# Side-chain swaps in a nanobody against a RelE/StbE toxin

The nanobody covered a surface formed by the target's N-terminal strand and the helices that follow it, where exposed backbone lies beside hydrophobic side chains and several lysines. The target was an addiction module toxin of the RelE/StbE family from Coriobacteriales. All structures and binding effects described here were computed, and none was measured.

Target sequence: MFEIKVEAQFKVDYKRTMRMHPQLKSEFKAAVAELVAHGSLPAEYGAHELSNPGGNYNGHIDFHLSDGLVDVVVLYLPHKTNPMIRLVRMGTHQELFQGPLG

Starting nanobody: QVQLVESGGGLVQPGGSLRLSCAASGFASAGLTIELMGWFRQAPGQGLEAVAAILILIEMAYYADSVKGRFTISRDNSKNTLYLQMNSLRAEDTAVYYCAASTRATLSLGLDYDYWGQGTLVTVSS

Predicted structure:
Amino acid sequence: MFEIKVEAQFKVDYKRTMRMHPQLKSEFKAAVAELVAHGSLPAEYGAHELSNPGGNYNGHIDFHLSDGLVDVVVLYLPHKTNPMIRLVRMGTHQELFQGPLG
Amino acid sequence: QVQLVESGGGLVQPGGSLRLSCAASGFASAGLTIELMGWFRQAPGQGLEAVAAILILIEMAYYADSVKGRFTISRDNSKNTLYLQMNSLRAEDTAVYYCAASTRATLSLGLDYDYWGQGTLVTVSS
């Protein structure tokens, strides 16, 4: 069983995103349940590791909600040695990769 | 003043149900944001055992294996109240039940909680 740590910026992202797309809440919770149980997501989520110039999100894993029908990406970071996953960001590609942290 | 107050304990027969409540007060005025709440229990002569926890933001719950399928943790955001619905109660569920809260947003069944209530007694007996 994996612990889930929610980063401060994720809390802001989550509130904004779920206000605009409340229908994604149940799918997101299902994804988190998979992370708690297994530390990873089934293949249908299309999760992949990021390699960003400048290293802001290097080693983070992203996945899309709603098979990409709505532009909502979730970024998470597995702990290297402990069974823990950090929920780091949620939002559109523009919000996550072209903002102040981008 | 920051406070957690449990209620709803009592005597119940095996197979019965109880609902525990935990009222949280004073956190906002103290500048504190509750991120995690949980229920713990302590039977006579035993240590504290985690029962269930809920991560407030995403409404994600964990349960100890001993209570899965029988207990449900929930929260009323408008009343800042945590609940534990306990069904199919057994003698081994007899304990003092404690509500706990943390300002850390880490969903875990560990005991690292900042704030605790005084407890409410649940007795499951014929």
């Amino acid at each position: 069983m994996f612990e889930i740590k929610v980063e401060a910026q994720f809390k802001v992202d989550y509130k904004r995103t779920m206000r605009m797309h409340p229908q994604l809440k149940s799918e997101f919770k299902a994804a988190v349940a998979e992370l708690v149980a297994h530390g990873s997501l089934p293949a249908e989520y299309g999760a992949h590791e990021l390699s960003n110039p400048g290293g802001n999100y290097n080693g983070h894993i992203d996945f899309h909600l709603s098979d990409g029908l709505v532009d909502v990406v979730v970024l998470y970071l597995p702990h290297k040695t402990n069974p823990m996953i950090r929920l780091v960001r949620m939002g559109t590609h523009q919000e996550l990769f072209q903002g102040p942290l981008g | 003043q920051v406070q957690l107050v449990e209620s709803g304990g009592g005597l119940v027969q095996p197979g019965g149900s109880l609902r525990l409540s935990c009222a949280a007060s004073g956190f906002a005025s103290a500048g504190l944001t509750i991120e995690l709440m949980g229920w713990f229990r302590q039977a006579p002569g035993q240590g504290l055992e985690a029962v269930a926890a809920i991560l407030i933001l995403i409404e994600m719950a964990y349960y100890a294996d001993s209570v899965k399928g029988r207990f449900t943790i929930s929260r009323d955001n408008s009343k800042n109240t945590l609940y534990l619905q306990m069904n199919s109660l057994r003698a081994e569920d007899t304990a003092v039940y404690y509500c706990a809260a943390s300002t850390r947003a880490t969903l875990s069944l560990g005991l690292d909680y900042d704030y605790w209530g005084q407890g409410t007694l649940v007795t499951v007996s014929s």

Residues are numbered sequentially along each chain, without an antibody numbering scheme. In the starting model, the binder's CDR1 reached target K11, CDR2 lay across the helices, and CDR3 formed backbone hydrogen bonds with target I4 and V6. Each round altered the running best, which was initially this design.

## Round 1: E35W/L57F

The double swap E35W/L57F was predicted to bind far worse than the starting design. Binder E35 in CDR1 had formed a salt bridge with target K11, while L57 in CDR2 had rested against target K11, Y14 and K15. With both replaced by aromatics, the nanobody could not be placed reliably. Lost charge pairing, added bulk or both may have been responsible.

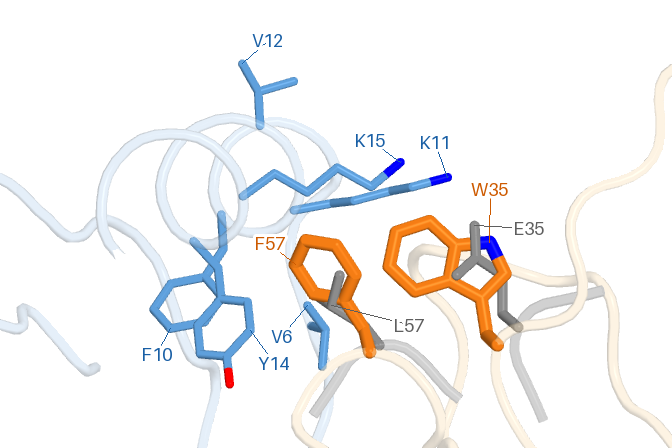
E35W/L57F near target K11, Y14 and K15, with old side chains in gray, new ones in orange and target residues in blue. Throughout, dashed lines are the polar contacts of just the one model drawn; the text counts only contacts that most of the models share.

## Round 2: M60V/L107I

M60V/L107I came out level with the starting design in the prediction and was not kept. In CDR2, valine retained methionine's contact with target V32 but no longer reached A33. In CDR3, I107 only grazed the strand and lacked the backbone hydrogen bond to target I4. Elsewhere, binder L55 gained contact with target I4, and binder E59 traded its hydrogen bond to target K29 for packing, so gains may have offset losses.

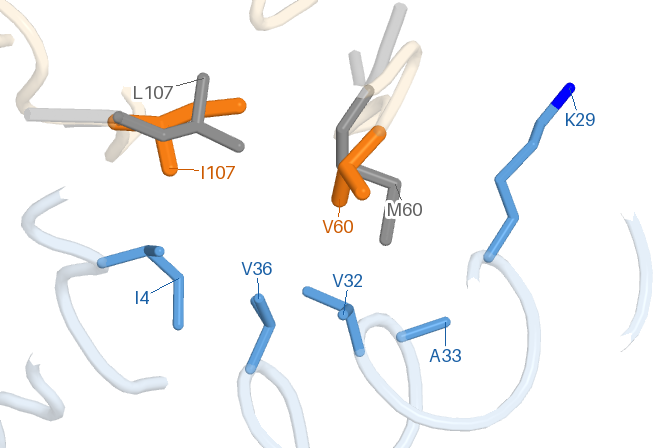
M60V/L107I beside target I4, K29, V32 and A33.

## Round 3: Y62E/L107I

Y62E/L107I was expected to leave affinity about unchanged, so the starting design stayed. Binder Y62 in CDR2 had lain against target M1 and V36 and hydrogen-bonded to the backbone of target F2. Glutamate made only glancing contact, and binder S108 lost its hydrogen bond to target E3, suggesting that these interactions were dispensable. This time I107 kept the backbone bond to target I4.

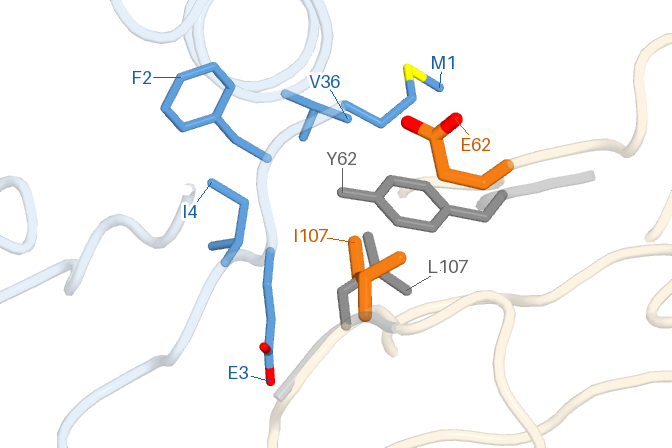
Y62E/L107I with target M1, F2, E3, I4 and V36.

## Round 4: E35I

The single swap E35I underperformed the starting design by a wide margin in silico. Isoleucine removed the carboxylate that had paired with target K11, and no dependable binding geometry emerged. Because nothing else was altered, the loss traced to this CDR1 position, most plausibly to its charge pairing with the lysine.

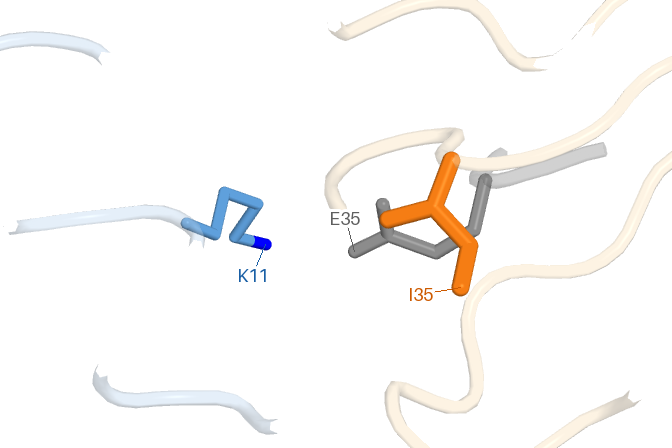
E35I next to target K11.

## Round 5: A105M/T106E

A105M/T106E, in CDR3, was predicted to bind better and became the running best. Methionine preserved alanine's backbone hydrogen bond and packing with target V6 and also extended to target K11. Threonine had only skimmed the strand, whereas glutamate settled against target K5. Both longer side chains thus covered more of the target, and an acid may suit the nearby lysine, although no salt bridge was modelled there. Their contributions could not be separated.

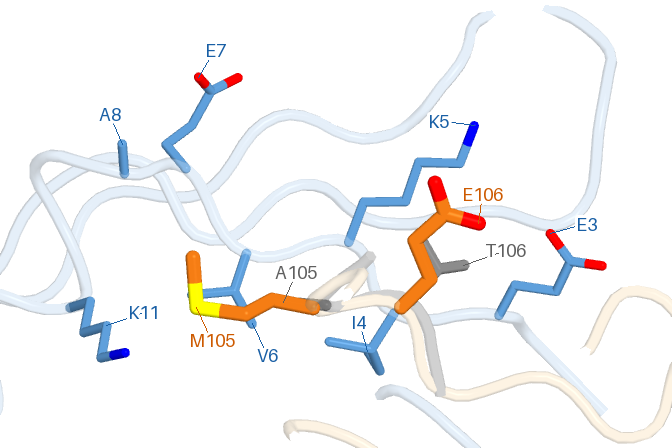
A105M/T106E alongside target K5, V6 and K11.

## Round 6: E35L/E106D

E35L/E106D came out far behind the new running best in the prediction. Binder E35 had paired with target K11 and binder E106 had leaned on target K5, but the variant yielded no trustworthy complex for comparison. Given round 4, another hydrophobic replacement of E35 was probably enough to explain the loss, leaving the effect of the shorter acid at 106 unknown.

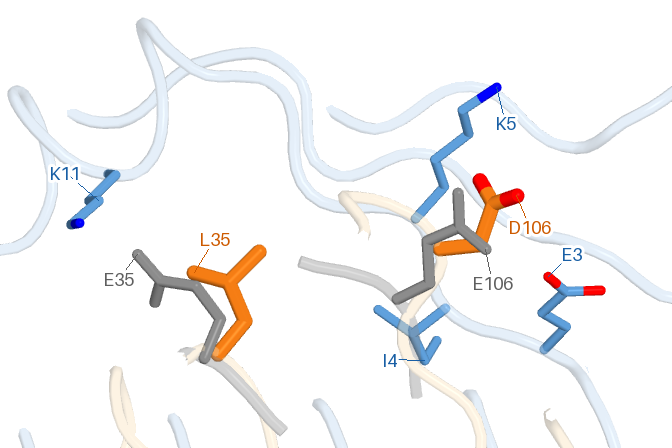
E35L/E106D with target E3, I4, K5 and K11.

## Round 7: M60L/S108G

M60L/S108G outperformed the running best in silico, and both swaps were carried forward. Binder M60 had contacted target V32, A33 and V36; leucine shifted that footprint along the helix to K29, V32 and A33. In CDR3, glycine gave up serine's hydrogen bond and packing with target E3. Leucine may have fitted the helix more closely, or glycine may have eased the loop's conformation, but neither was tested alone.

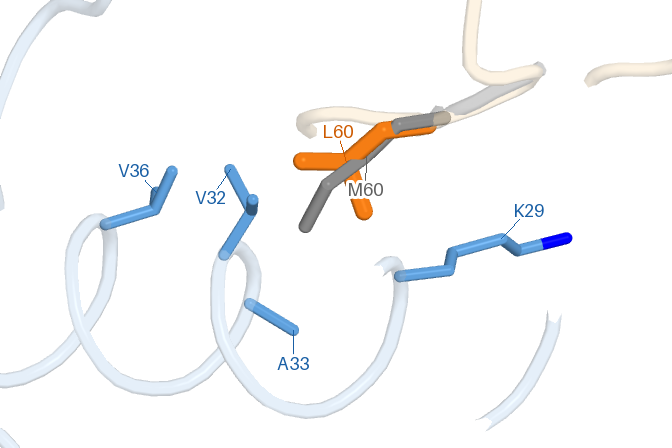
M60L against target K29, V32, A33 and V36.

## Round 8: E59D/L60W

The CDR2 pair E59D/L60W was expected to reduce affinity sharply and was discarded. Aspartate kept the backbone hydrogen bond to target K29 and added a salt bridge to it, while tryptophan met the same target residues as leucine. Binder Y62, however, lost contact with target V36. The bulky indole may have displaced neighbouring side chains, though the contacts alone did not account for so large a drop.

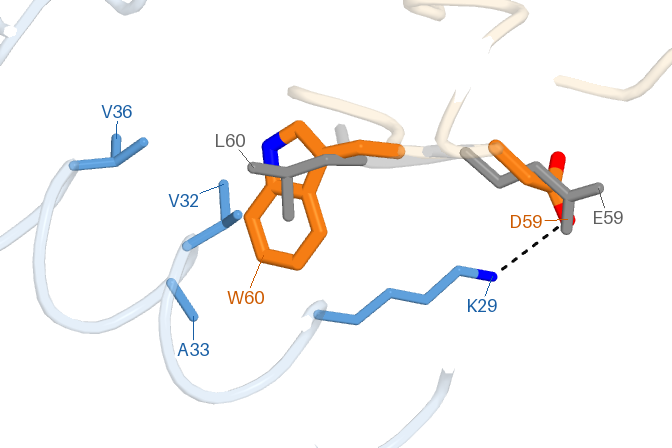
E59D/L60W near target K29, V32, A33 and V36.

## Round 9: Y62L

With Y62L, the design came out ahead in the prediction and became the running best. By this stage binder Y62 contacted target M1 and V36 without its earlier hydrogen bond to target F2. Leucine retained only the V36 contact. The gain belonged to this swap despite the smaller footprint, perhaps because a flexible aliphatic side chain sat beside the valine more comfortably than a rigid ring.

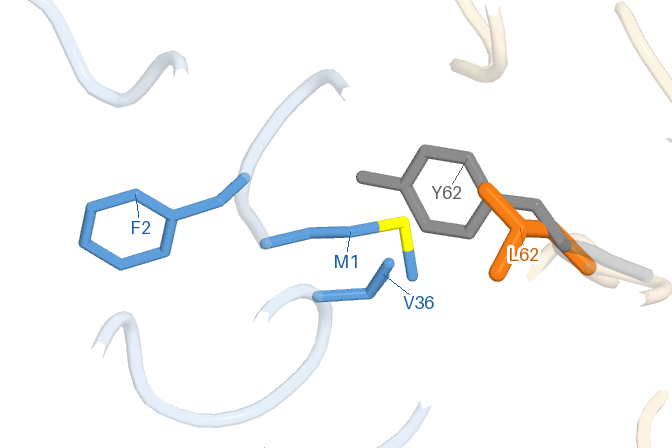
Y62L beside target M1, F2 and V36.

## Round 10: I58E/E106Y

I58E/E106Y was predicted to bind much worse than the running best. In CDR2, I58 had occupied a hydrophobic patch formed by target Y14, F28 and V32. Glutamate kept only Y14 of these and formed a salt bridge with target K25. Binder Y106 still contacted target K5 and added packing and a hydrogen bond with target E3. Binder M105 also gained target A8, while binder L60 lost target A33. Uncovering the hydrophobic patch was a likely cost that the new polar contacts did not repay.

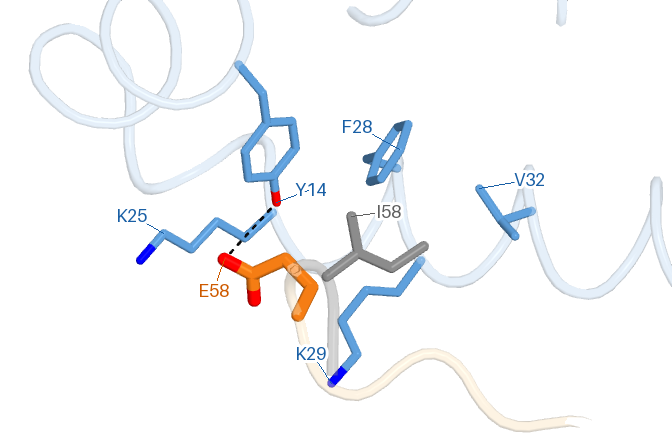
I58E among target Y14, K25, F28 and V32.

## Round 11: M105L

M105L made no appreciable difference in silico, and methionine was retained. Leucine reproduced the backbone hydrogen bond to target V6 and the packing against target V6 and K11. Either hydrophobic side chain appeared long enough to span strand and helix.

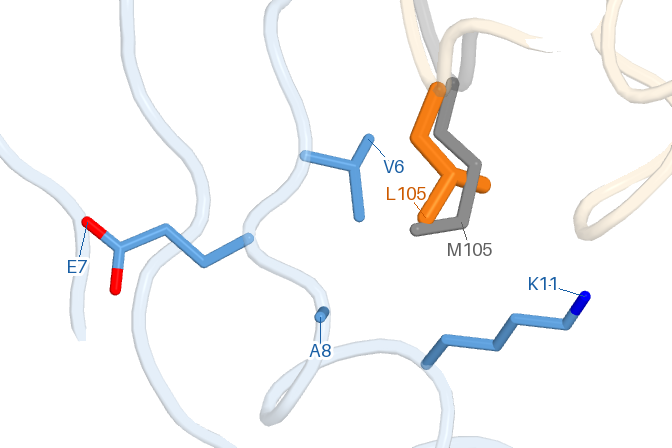
M105L with target V6, A8 and K11.

## Round 12: L109Q

L109Q was predicted to bind about as well as the running best and was not adopted. Glutamine, like leucine, lay against target M1, suggesting that this CDR3 position tolerated a polar group. Binder E106 also came near the like-charged target E3, without an evident net penalty.

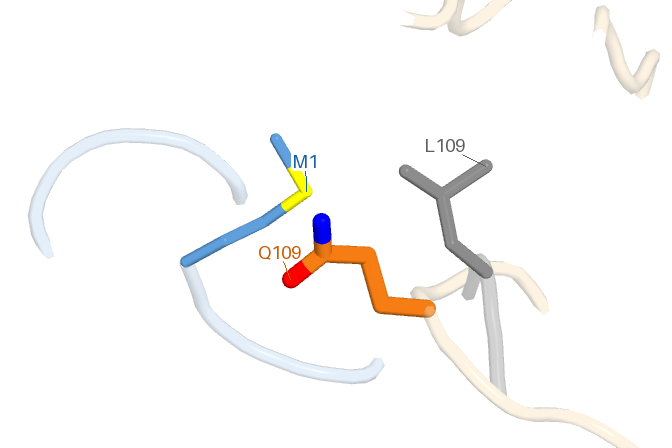
L109Q next to target M1.

## Round 13: L62M

The prediction put L62M on a par with the running best, so leucine stayed. Methionine held the contact with target V36 and regained target M1. Together with round 9, this implied that reaching M1 from binder position 62 added little.

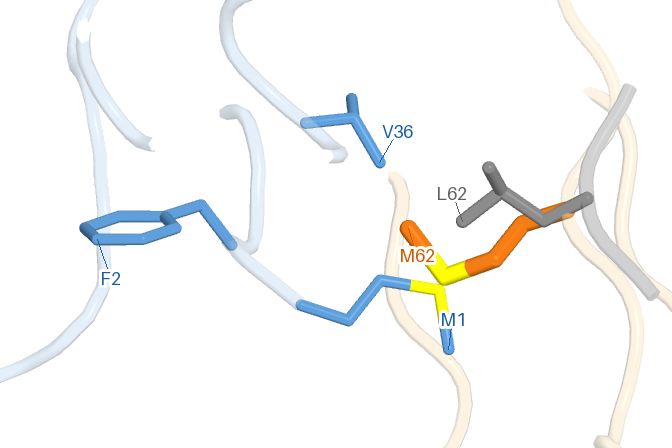
L62M near target M1, F2 and V36.

## Round 14: L55Y

L55Y, in CDR2, heavily underperformed the running best in silico. Leucine had only brushed target V6, whereas tyrosine pressed against target I4. Meanwhile binder I58, L60 and L62 lost their contacts with target V32, K29 and V36, respectively. The larger ring seemingly gained its own contact by prying the rest of the loop away from the helix.

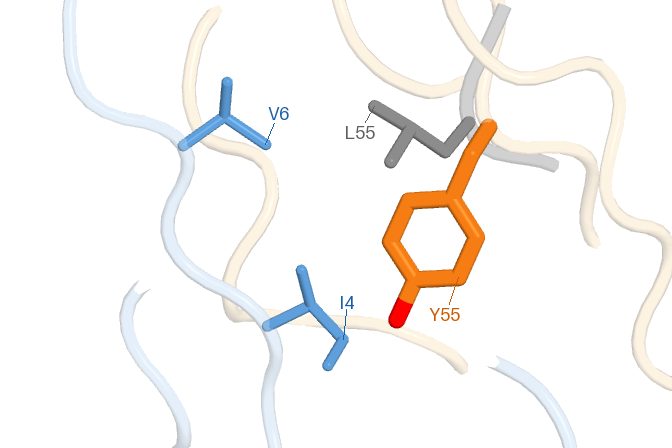
L55Y beside target I4 and V6.

## Round 15: L60R/M105N

L60R/M105N was expected to reduce affinity greatly and was set aside. Binder L60 had covered target K29, V32 and A33, and binder M105 had bridged target V6 and K11; the variant's placement was too uncertain to assign contacts. Arginine would bring positive charge to a largely nonpolar site beside target K29, and asparagine would lack methionine's hydrophobic reach. Either could have contributed.

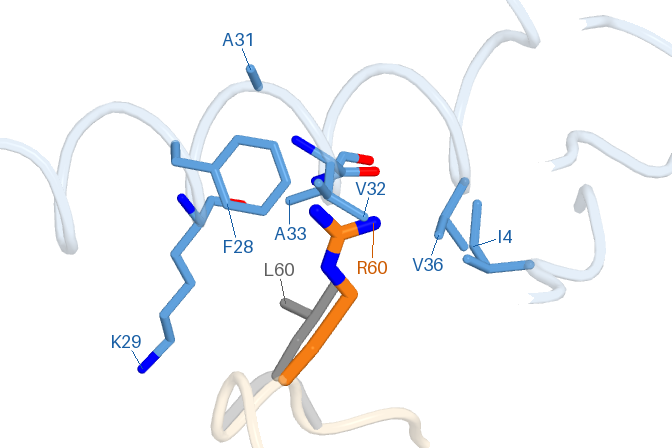
L60R near target K29, V32 and A33, with the variant laid onto the earlier design's pose.

## Round 16: T33Q

T33Q left predicted binding essentially unchanged and was not kept. Both threonine and glutamine made only marginal contact with target K11, so the longer polar side chain found no new partner from this CDR1 position.

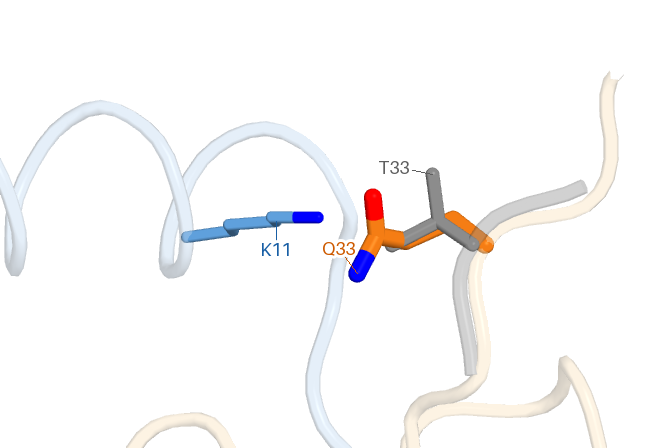
T33Q next to target K11.

## Round 17: E59S/L109M

E59S/L109M roughly matched the running best in silico and did not replace it. Serine maintained the backbone hydrogen bond to target K29, an interaction that apparently did not need an acidic side chain. Methionine at binder position 109 took over leucine's contact with target M1.

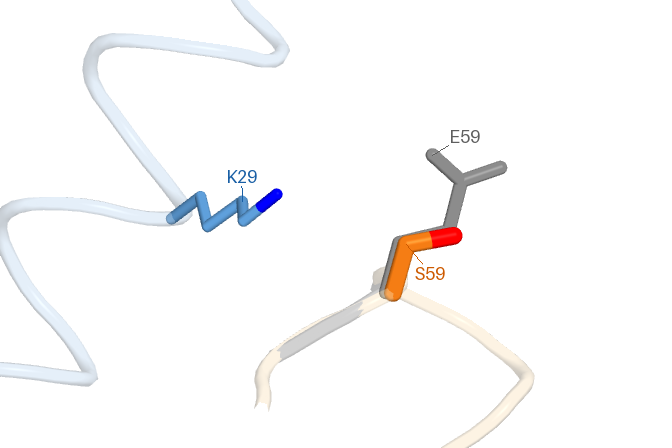
E59S beside target K29.

## Round 18: I58L/L107F

I58L/L107F fell far behind the running best in the prediction. Binder L58 still met target Y14, F28 and V32, and binder F107 kept the backbone bond to target I4 while adding contact with target V36. Binder L60 lost target A33. These modest changes did not explain the size of the drop, although altered branching at 58 or crowding by the ring at 107 could have impaired the fit.

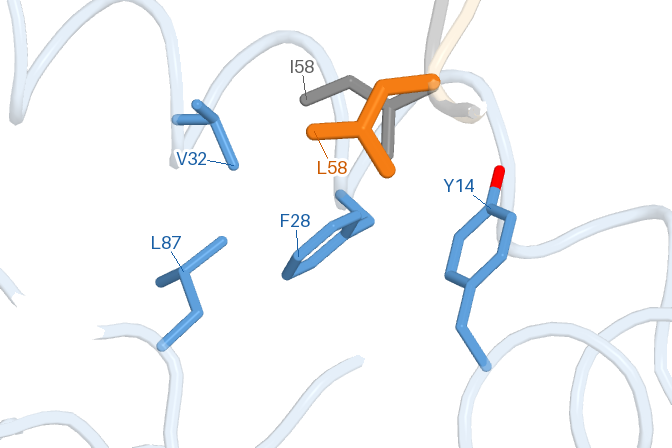
I58L among target Y14, F28, V32 and L87.

## Final design: M60L/Y62L/A105M/T106E/S108G

The best design overall combined the swaps from rounds 5, 7 and 9. It was predicted to bind far better than the starting nanobody, and its interface was modelled with confidence.

Final nanobody: QVQLVESGGGLVQPGGSLRLSCAASGFASAGLTIELMGWFRQAPGQGLEAVAAILILIELALYADSVKGRFTISRDNSKNTLYLQMNSLRAEDTAVYYCAASTRMELGLGLDYDYWGQGTLVTVSS

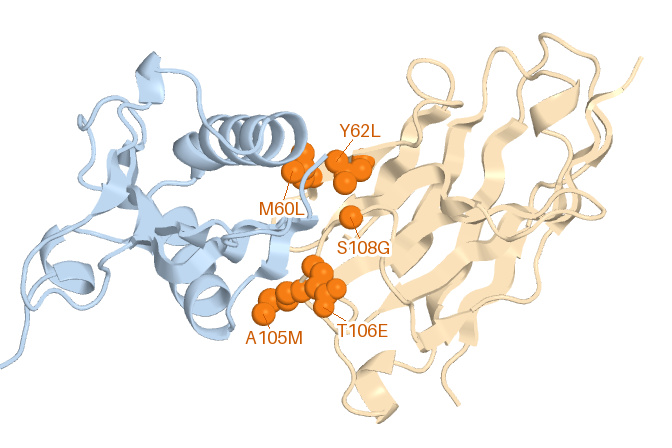
The final complex, with the target in pale blue, the binder in pale orange and side chains that differ from the start as orange spheres.

## What the target wants from a binder

The predictions favored glutamate at binder position 35, paired with target K11, and medium-sized aliphatic side chains across the helices. Binder L57 covered target K11, Y14 and K15; binder I58 filled the patch at target Y14, F28 and V32; and binder L60 lay over target K29, V32 and A33. Leucine or methionine at 62 suited target V36.

Along the strand, the favored designs paired the backbone of binder positions 105 and 107 with target V6 and I4. They carried methionine or leucine at 105, reaching target K11, and glutamate at 106, beside target K5. Binder positions 33, 59 and 109 accepted some substitution, and the hydrogen bond from binder S108 was dispensable.

The predictions argued most directly against a hydrophobic replacement for binder E35 and a bulky ring at 55. Charge at 58, tryptophan or arginine at 60, and the I58L/L107F combination were also disfavored, although that evidence came only from paired swaps. New salt bridges or extra packing did not rescue variants in which CDR2 lost hydrophobic contact with the helix.